The target is a MazG-like NTP pyrophosphohydrolase domain-containing protein from Bacillota.

Target sequence: METFTLNEMQEMQKKLQEKYQGKWEPIEIETGKNKMLWMIAEMGEVIDIVKKNGAQKAVTEPALRNDLVEELADVLMFYNDILLCYGITPEELKQAYVAKFEKNMTRW

Starting nanobody, numbered sequentially along the chain: QLQLVESGGGLVQAGGSMRLSCAASRNISRMMVGWHRQAPGKQRELVAKILRSITIYADSVKGRFTISRDNTKNTVYLQMNSLKVEDTAVYYCAAPPPRVSQPYWGQGTQVTVSS

Structure prediction before any mutation:
């Protein structure tokens, strides 16, 4: 039973950043806005697949499902880039996520 | 790779209008495409950019310039209205690939606004 952790995802983003040092925009506070814009654009690609083909077809046809998963992975890659740009650790995010989950479980 | 070709520049009187075109050699629907300009003796500055339906404008051109795209023609447009002498510059089309610092640049088109 393998898990895929935020720590692992962020290490992968750091490796890519190292490989393309000098070519890619650096991971910095100042580049975080661009990461947000690109993440929104990749979510737009996800939306387009579902809108164009219908949700049932997008999740059941292998080629469309592959496209859907690839675009969601791109969204997640930019999401992790944002965390790195602003120095938000996986532990920090986990604490906020769990706290929000607990609040929502008891709010209503 | 990607080639960008600007067109539509020229001479126009102040208060006039002009539309620039940036034709791309391949599909740019997923790219951030922008217009920059460089007046003589000045640094190149962003004028407008578009990513999908999101548009961003420099303060100096808001309300006067409109960026748009036609993905079926792989073309991005800059509609320039109420032109001023200070809008005189070489206008460049730029398209940075995702994550990449250096955009693809066109060769530029001259816009000259006369009083």
């Amino acid at each position: 039973m393998e898990t895929f952790t935020l720590n692992e995802m962020q290490e992968m983003q750091k490796k890519l950043q190292e490989k393309y040092q000098g070519k890619w925009e650096p991971i910095e506070i100042e580049t975080g806005k661009n990461k947000m814009l690109w993440m929104i654009a990749e979510m737009g690609e996800v939306i387009d697949i579902v809108k164009k083909n219908g949700a049932q077809k997008a999740v059941t046809e292998p080629a469309l499902r592959n496209d859907l998963v690839e675009e969601l992975a791109d969204v997640l890659m930019f999401y992790n880039d944002i965390l790195l740009c602003y120095g938000i650790t996986p532990e920090e995010l986990k604490q906020a996520y769990v706290a929000k989950f607990e609040k929502n479980m008891t709010r209503w | 790779q990607l080639q960008l070709v600007e067109s539509g520049g020229g001479l126009v009187q102040a208060g006039g209008s002009m539309r620039l075109s940036c034709a791309a050699s391949r599909n740019i629907s997923r790219m951030m495409v922008g217009w920059h300009r460089q007046a003589p003796g000045k640094q190149r500055e962003l004028v407008a950019k578009i990513l999908r339906s999101i548009t961003i404008y420099a303060d100096s051109v808001k309300g006067r310039f409109t960026i748009s795209r036609d993905n079926t023609k792989n073309t991005v447009y800059l509609q320039m209205n109420s032109l001023k002498v200070e809008d005189t510059a070489v206008y460049y089309c730029a398209a940075p690939p995702p994550r990449v610092s250096q955009p693809y640049w066109g060769q530029g088109t001259q816009v000259t606004v006369s009083s």

All structures and binding outcomes here are computed predictions rather than experimental measurements.

The first step mutates nanobody Met32 to Phe and Arg52 to Leu, and is predicted to be harmful. In the starting design, Met32 rests against target Leu37 and Trp38, while Arg52 forms salt bridges with target Glu45 and Asp48. Leucine cannot pair with these acids, which may be why the variant has no reliable placement on the target.

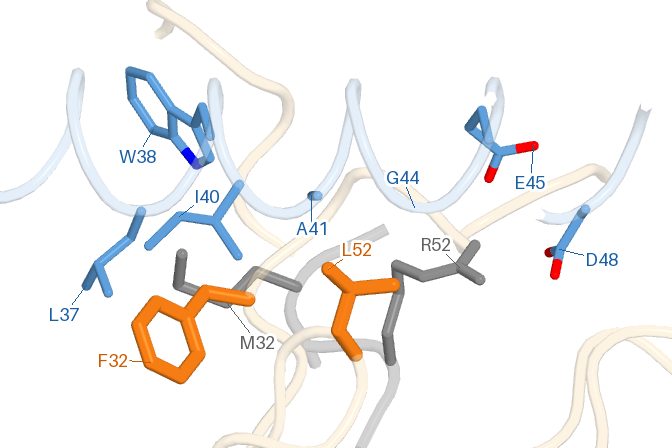
Arg52 to Leu and Met32 to Phe near target Leu37, Trp38, Glu45 and Asp48, with old side chains gray, new ones orange and target residues blue. These views use one predicted model apiece and draw its polar contacts as dashes; only those that persist from model to model count as bonds in the text.

Mutating Ile54 to Leu, Pro97 to Glu and Ser101 to Lys gives a variant that scores below the starting design, which remains the parent sequence. Ile54 normally meets target Ile40, and Ser101 hydrogen-bonds to the backbone of target Lys23. The new binding mode is uncertain, and no single mutation can be blamed.

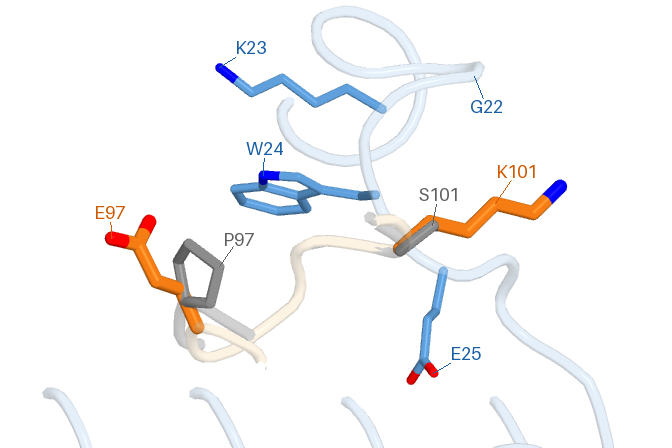
Ser101 to Lys and Pro97 to Glu, with target Gly22 through Glu25.

Together, Arg30 to Leu, Arg52 to His and Pro98 to Leu are computed to be unfavorable. Arg30 pairs with target Glu42, Glu45 and Glu71, so replacing both arginines probably leaves this acidic patch without a partner. Pro98 lies against target Trp38 and may matter too, but the variant's contacts cannot be assigned.

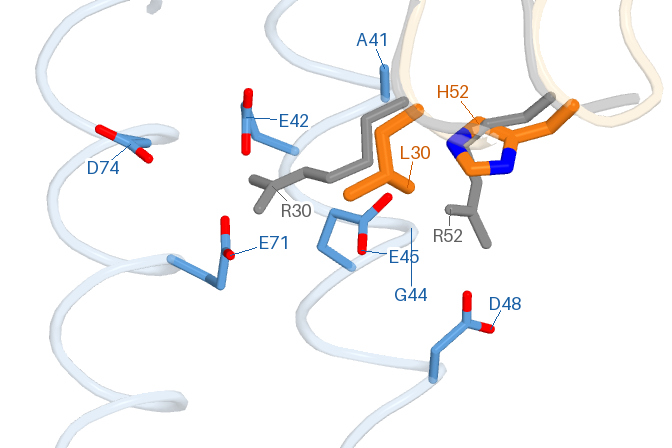
Arg30 to Leu and Arg52 to His, overlaid on the parent's pose near target Glu42, Glu45, Asp48 and Glu71.

The next step, Met31 to Leu with Leu51 to His, is predicted to be damaging. Met31 only grazes target Trp38, whereas Leu51 sits among target Leu37, Trp38 and Ala41. A polar histidine may suit that nonpolar surface poorly, although the modelled complex is too uncertain to show this.

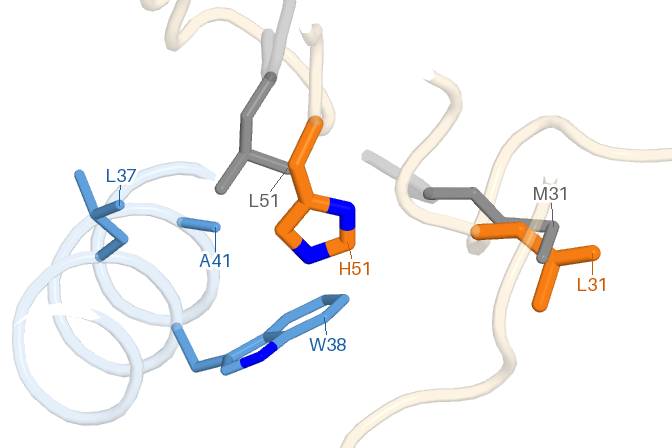
Leu51 to His and Met31 to Leu, with target Leu37, Trp38 and Ala41.

With Leu51 to Val, Pro96 to Gln and Arg99 to Tyr, the design scores above the parent sequence and replaces it. Like arginine, Tyr99 lies against target Trp24 and Phe78 and makes a backbone hydrogen bond with target Glu25. It gives up a salt bridge to target Asp81 but no longer holds a positive charge near target Lys35, plausibly a worthwhile trade. Val51 keeps target Leu37 and Trp38 but not Ala41, Gln96 makes only glancing contact, and nanobody Val100 loosens from target Lys23. The gain belongs to the mutations as a set.

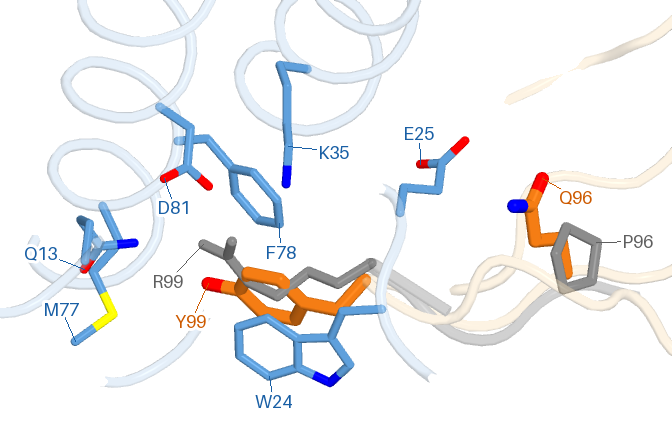
Arg99 to Tyr and Pro96 to Gln, with target Trp24, Glu25, Lys35, Phe78 and Asp81.

Pro97 to Lys, made alone, is predicted to be helpful and is carried forward. Both residues merely brush target Trp38, so the contacts do not explain the gain.

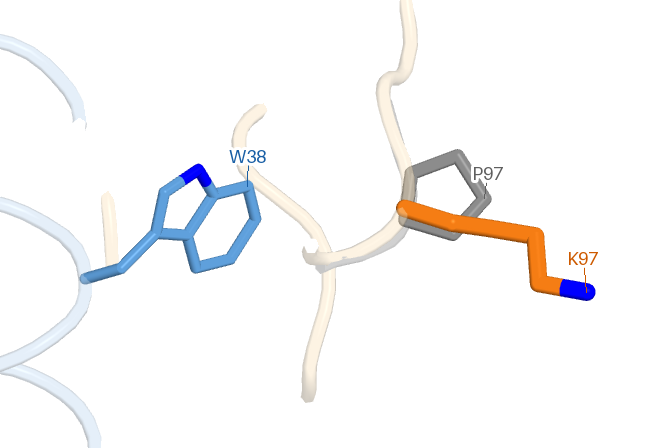
Pro97 to Lys beside target Trp38.

Combining Arg30 to Lys, Pro98 to Gly and Tyr99 to Leu is predicted to be very harmful, and no dependable complex emerges. Glycine removes the ring that meets target Trp38 and may make CDR3 more flexible. Lysine may also fail to reproduce arginine's salt bridges, and leucine offers no aromatic face to target Trp24 and Phe78.

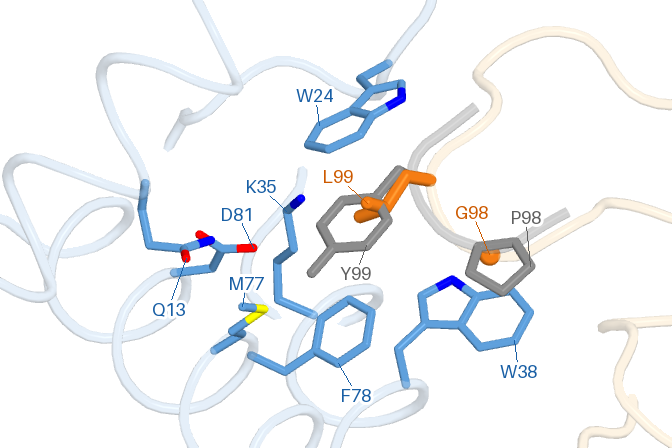
Tyr99 to Leu and Pro98 to Gly, with target Trp24, Trp38 and Phe78.

At the same positions, Arg30 to Leu, Pro98 to Leu and Tyr99 to Phe score far below the parent sequence. The variant's orientation is unresolved. Since phenylalanine preserves the aromatic ring, losing the proline or Arg30's pairing with target Glu45 and Glu71 seems the likelier cause.

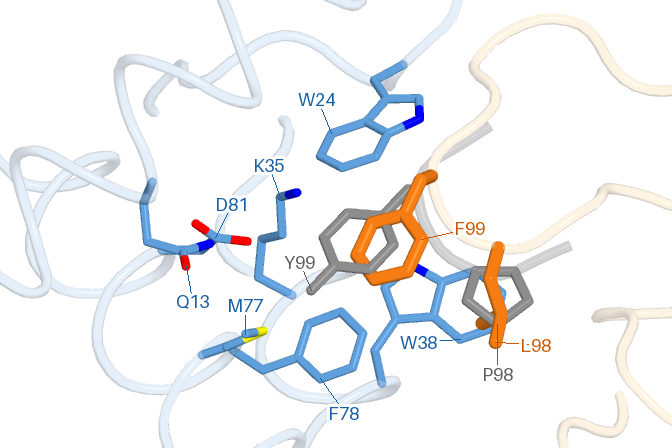
Tyr99 to Phe and Pro98 to Leu, with target Trp24, Trp38 and Phe78.

Ser53 to Asp, Val100 to Ile and Ser101 to Lys are jointly computed to be favorable, and all enter the parent sequence. The larger Ile100 settles against target Lys23, which valine only skims, and this may account for the gain. Lys101 keeps the main-chain hydrogen bond to that lysine but loses serine's additional bond to it and the contact with target Glu25. Position 53 has no consistent target contact before or after.

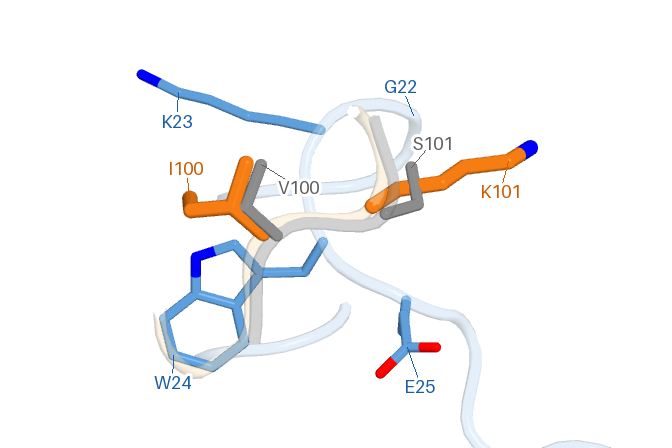
Ser101 to Lys and Val100 to Ile, with target Gly22 through Glu25.

Changing Met31 to Ile and Met32 to Lys is predicted to be severely damaging. Position 31 is peripheral, but Lys32 would bring a charge to where methionine covers target Leu37 and Trp38. Burying a charge is costly, which could explain why the variant cannot be placed with confidence.

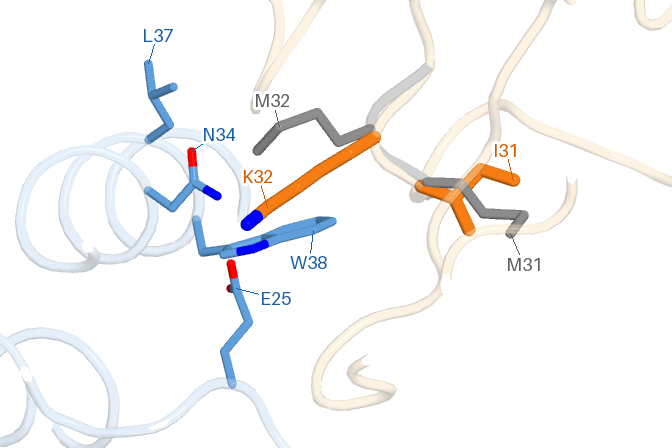
Met32 to Lys and Met31 to Ile, overlaid on the parent's pose near target Asn34, Leu37 and Trp38.

A variant carrying Arg30 to Asn, Lys97 to Tyr and Tyr99 to Val scores far below the parent sequence and has no clear binding mode. Neutral asparagine cannot replace the salt bridges to target Glu42 and Glu71, and valine is probably too short to span target Trp24 and Phe78.

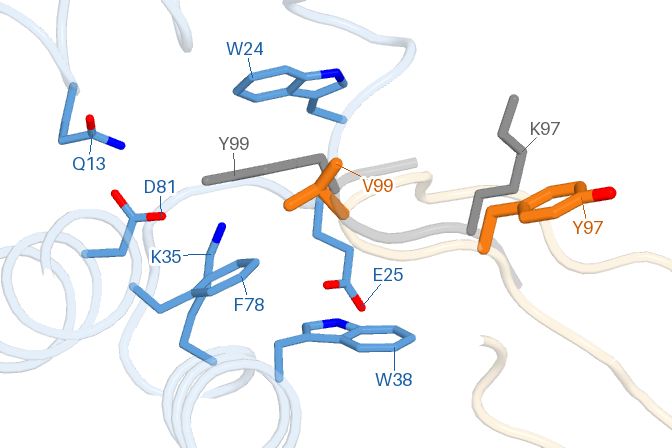
Tyr99 to Val and Lys97 to Tyr, with target Trp24, Trp38 and Phe78.

Arg52 to Ser with Pro98 to Leu is computed to be strongly unfavorable. The new contacts are uncertain, but serine lacks the length and charge that let Arg52 run past target Ala41 and Gly44 to Glu45 and Asp48. Losing the proline at target Trp38 may add to the cost.

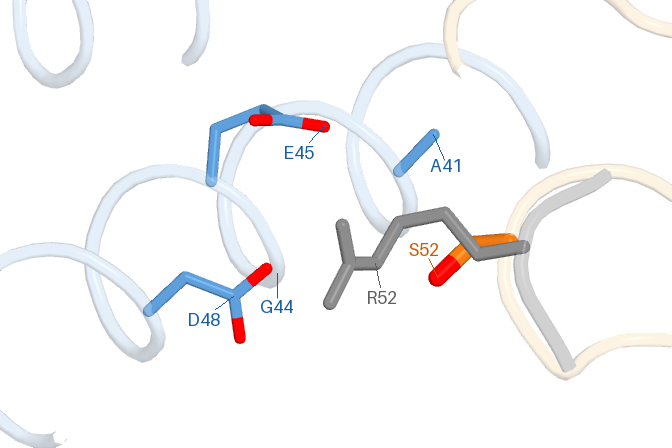
Arg52 to Ser, overlaid on the parent's pose near target Ala41, Gly44, Glu45 and Asp48.

Arg52 to Lys with Ile56 to Val is predicted to be advantageous, and both mutations are kept. Lys52 preserves the salt bridges to target Glu45 and Asp48 while dropping a hydrogen bond to the backbone of target Gly44, suggesting that the charge matters more than that bond. Val56 still meets target Leu37, and nanobody Val51 gains contact with target Ala41, perhaps reflecting a closer fit.

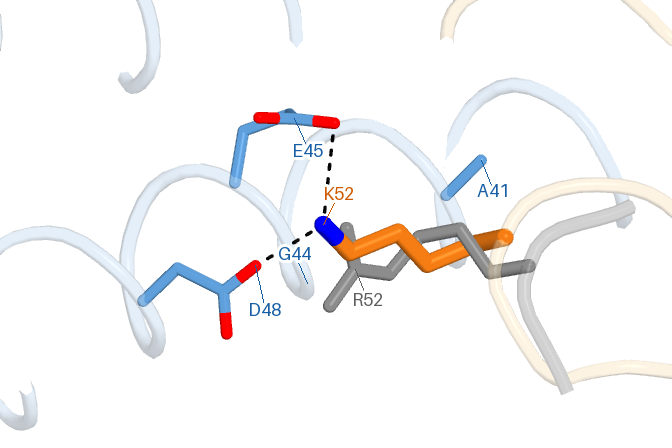
Arg52 to Lys, with target Ala41, Gly44, Glu45 and Asp48.

The step comprising Lys52 to Thr, Ile100 to Asp and Lys101 to Trp is predicted to be highly damaging. Thr52 retains only target Ala41, losing the salt bridges, and Asp100 makes just faint contact around target Lys23. Trp101 spreads over target Trp24, Glu25 and Pro26, but this added surface apparently does not compensate.

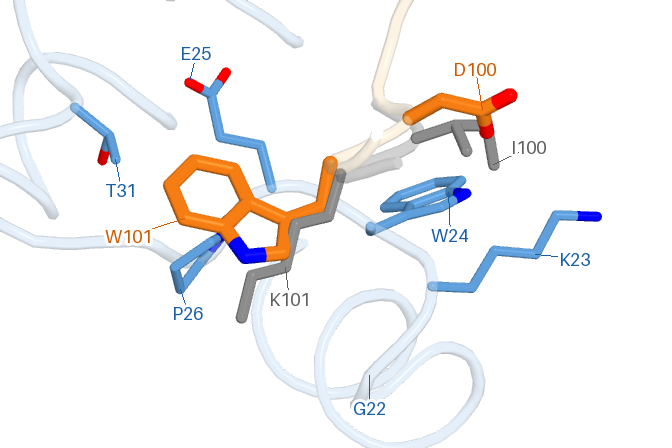
Lys101 to Trp and Ile100 to Asp, with target Gly22 through Pro26.

After mutation of Arg30 to Lys, Met32 to Phe and Tyr99 to Arg, the design scores far below the parent sequence. Despite its charge, Lys30 forms no salt bridge and scarcely reaches target Glu45. Phe32 adds contact with target Asn34, but nanobody Val51 loses target Leu37 and Trp38, possibly through crowding by the ring. Arg99 regains target Asp81 along with the like-charge approach to target Lys35. A new hydrogen bond from nanobody Gln96 to target Glu25 does not rescue the variant.

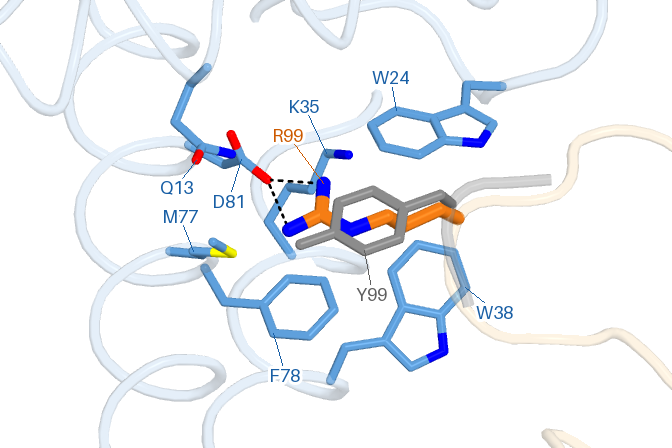
Tyr99 to Arg, with target Trp24, Lys35, Phe78 and Asp81.

On its own, Pro98 to Glu is computed to be very unfavorable, leaving no trustworthy model of the complex. Proline probably both shapes CDR3 and offers target Trp38 a nonpolar ring, and a flexible, charged glutamate would do neither.

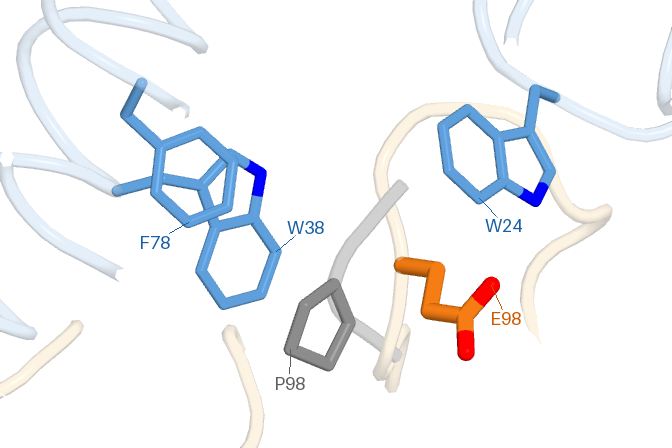
Pro98 to Glu, overlaid on the parent's pose near target Trp24, Trp38 and Phe78.

Introducing Arg30 to Tyr, Pro98 to Ser and Tyr99 to Arg is predicted to be very harmful. The variant's placement is doubtful, but likely costs are the loss of Arg30's salt bridges and of the proline against target Trp38, and the return of a positive charge near target Lys35.

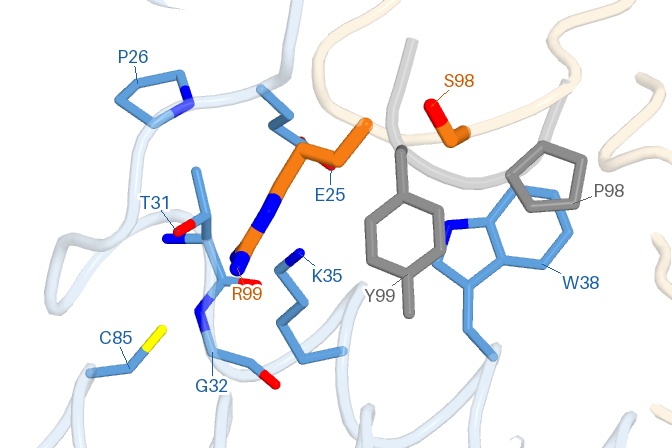
Tyr99 to Arg and Pro98 to Ser, overlaid on the parent's pose near target Glu25, Lys35 and Trp38.

The best design overall carries Leu51 to Val, Arg52 to Lys, Ser53 to Asp, Ile56 to Val, Pro96 to Gln, Pro97 to Lys, Arg99 to Tyr, Val100 to Ile and Ser101 to Lys. It scores far above the starting design, and its interface is predicted with moderate confidence.

Final sequence: QLQLVESGGGLVQAGGSMRLSCAASRNISRMMVGWHRQAPGKQRELVAKIVKDITVYADSVKGRFTISRDNTKNTVYLQMNSLKVEDTAVYYCAAQKPYIKQPYWGQGTQVTVSS

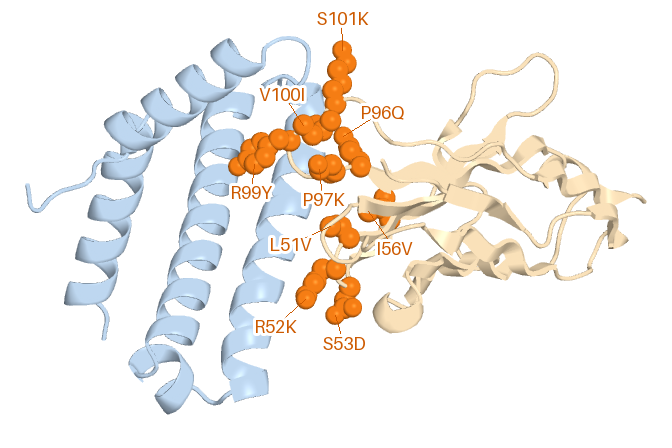
The final complex, with the target pale blue, the nanobody pale orange and side chains that differ from the start as orange spheres.

The predictions favor long, positive side chains facing the target's acidic patch: nanobody Arg30 for Glu42, Glu45 and Glu71, and lysine or arginine at position 52 for Glu45 and Asp48. Alongside, they favor moderately sized nonpolar residues at nanobody positions 32, 51, 54 and 56 to cover target Leu37, Trp38, Ile40 and Ala41, with nanobody Lys49 hydrogen-bonding to target Asn34. In CDR3, the preferred arrangement has Pro98 on target Trp38, Tyr99 against target Trp24 and Phe78, and Ile100 on target Lys23, while the backbone at 99 and 101 bonds to the target's loop.

The predictions argue against replacing Arg30, even with lysine, and against an uncharged residue at 52, a charged or aromatic one at 32, histidine at 51, aspartate at 100 or the loss of Pro98. Of these, only Pro98 to Glu is tested alone, so the other cautions are inferred from combined mutations.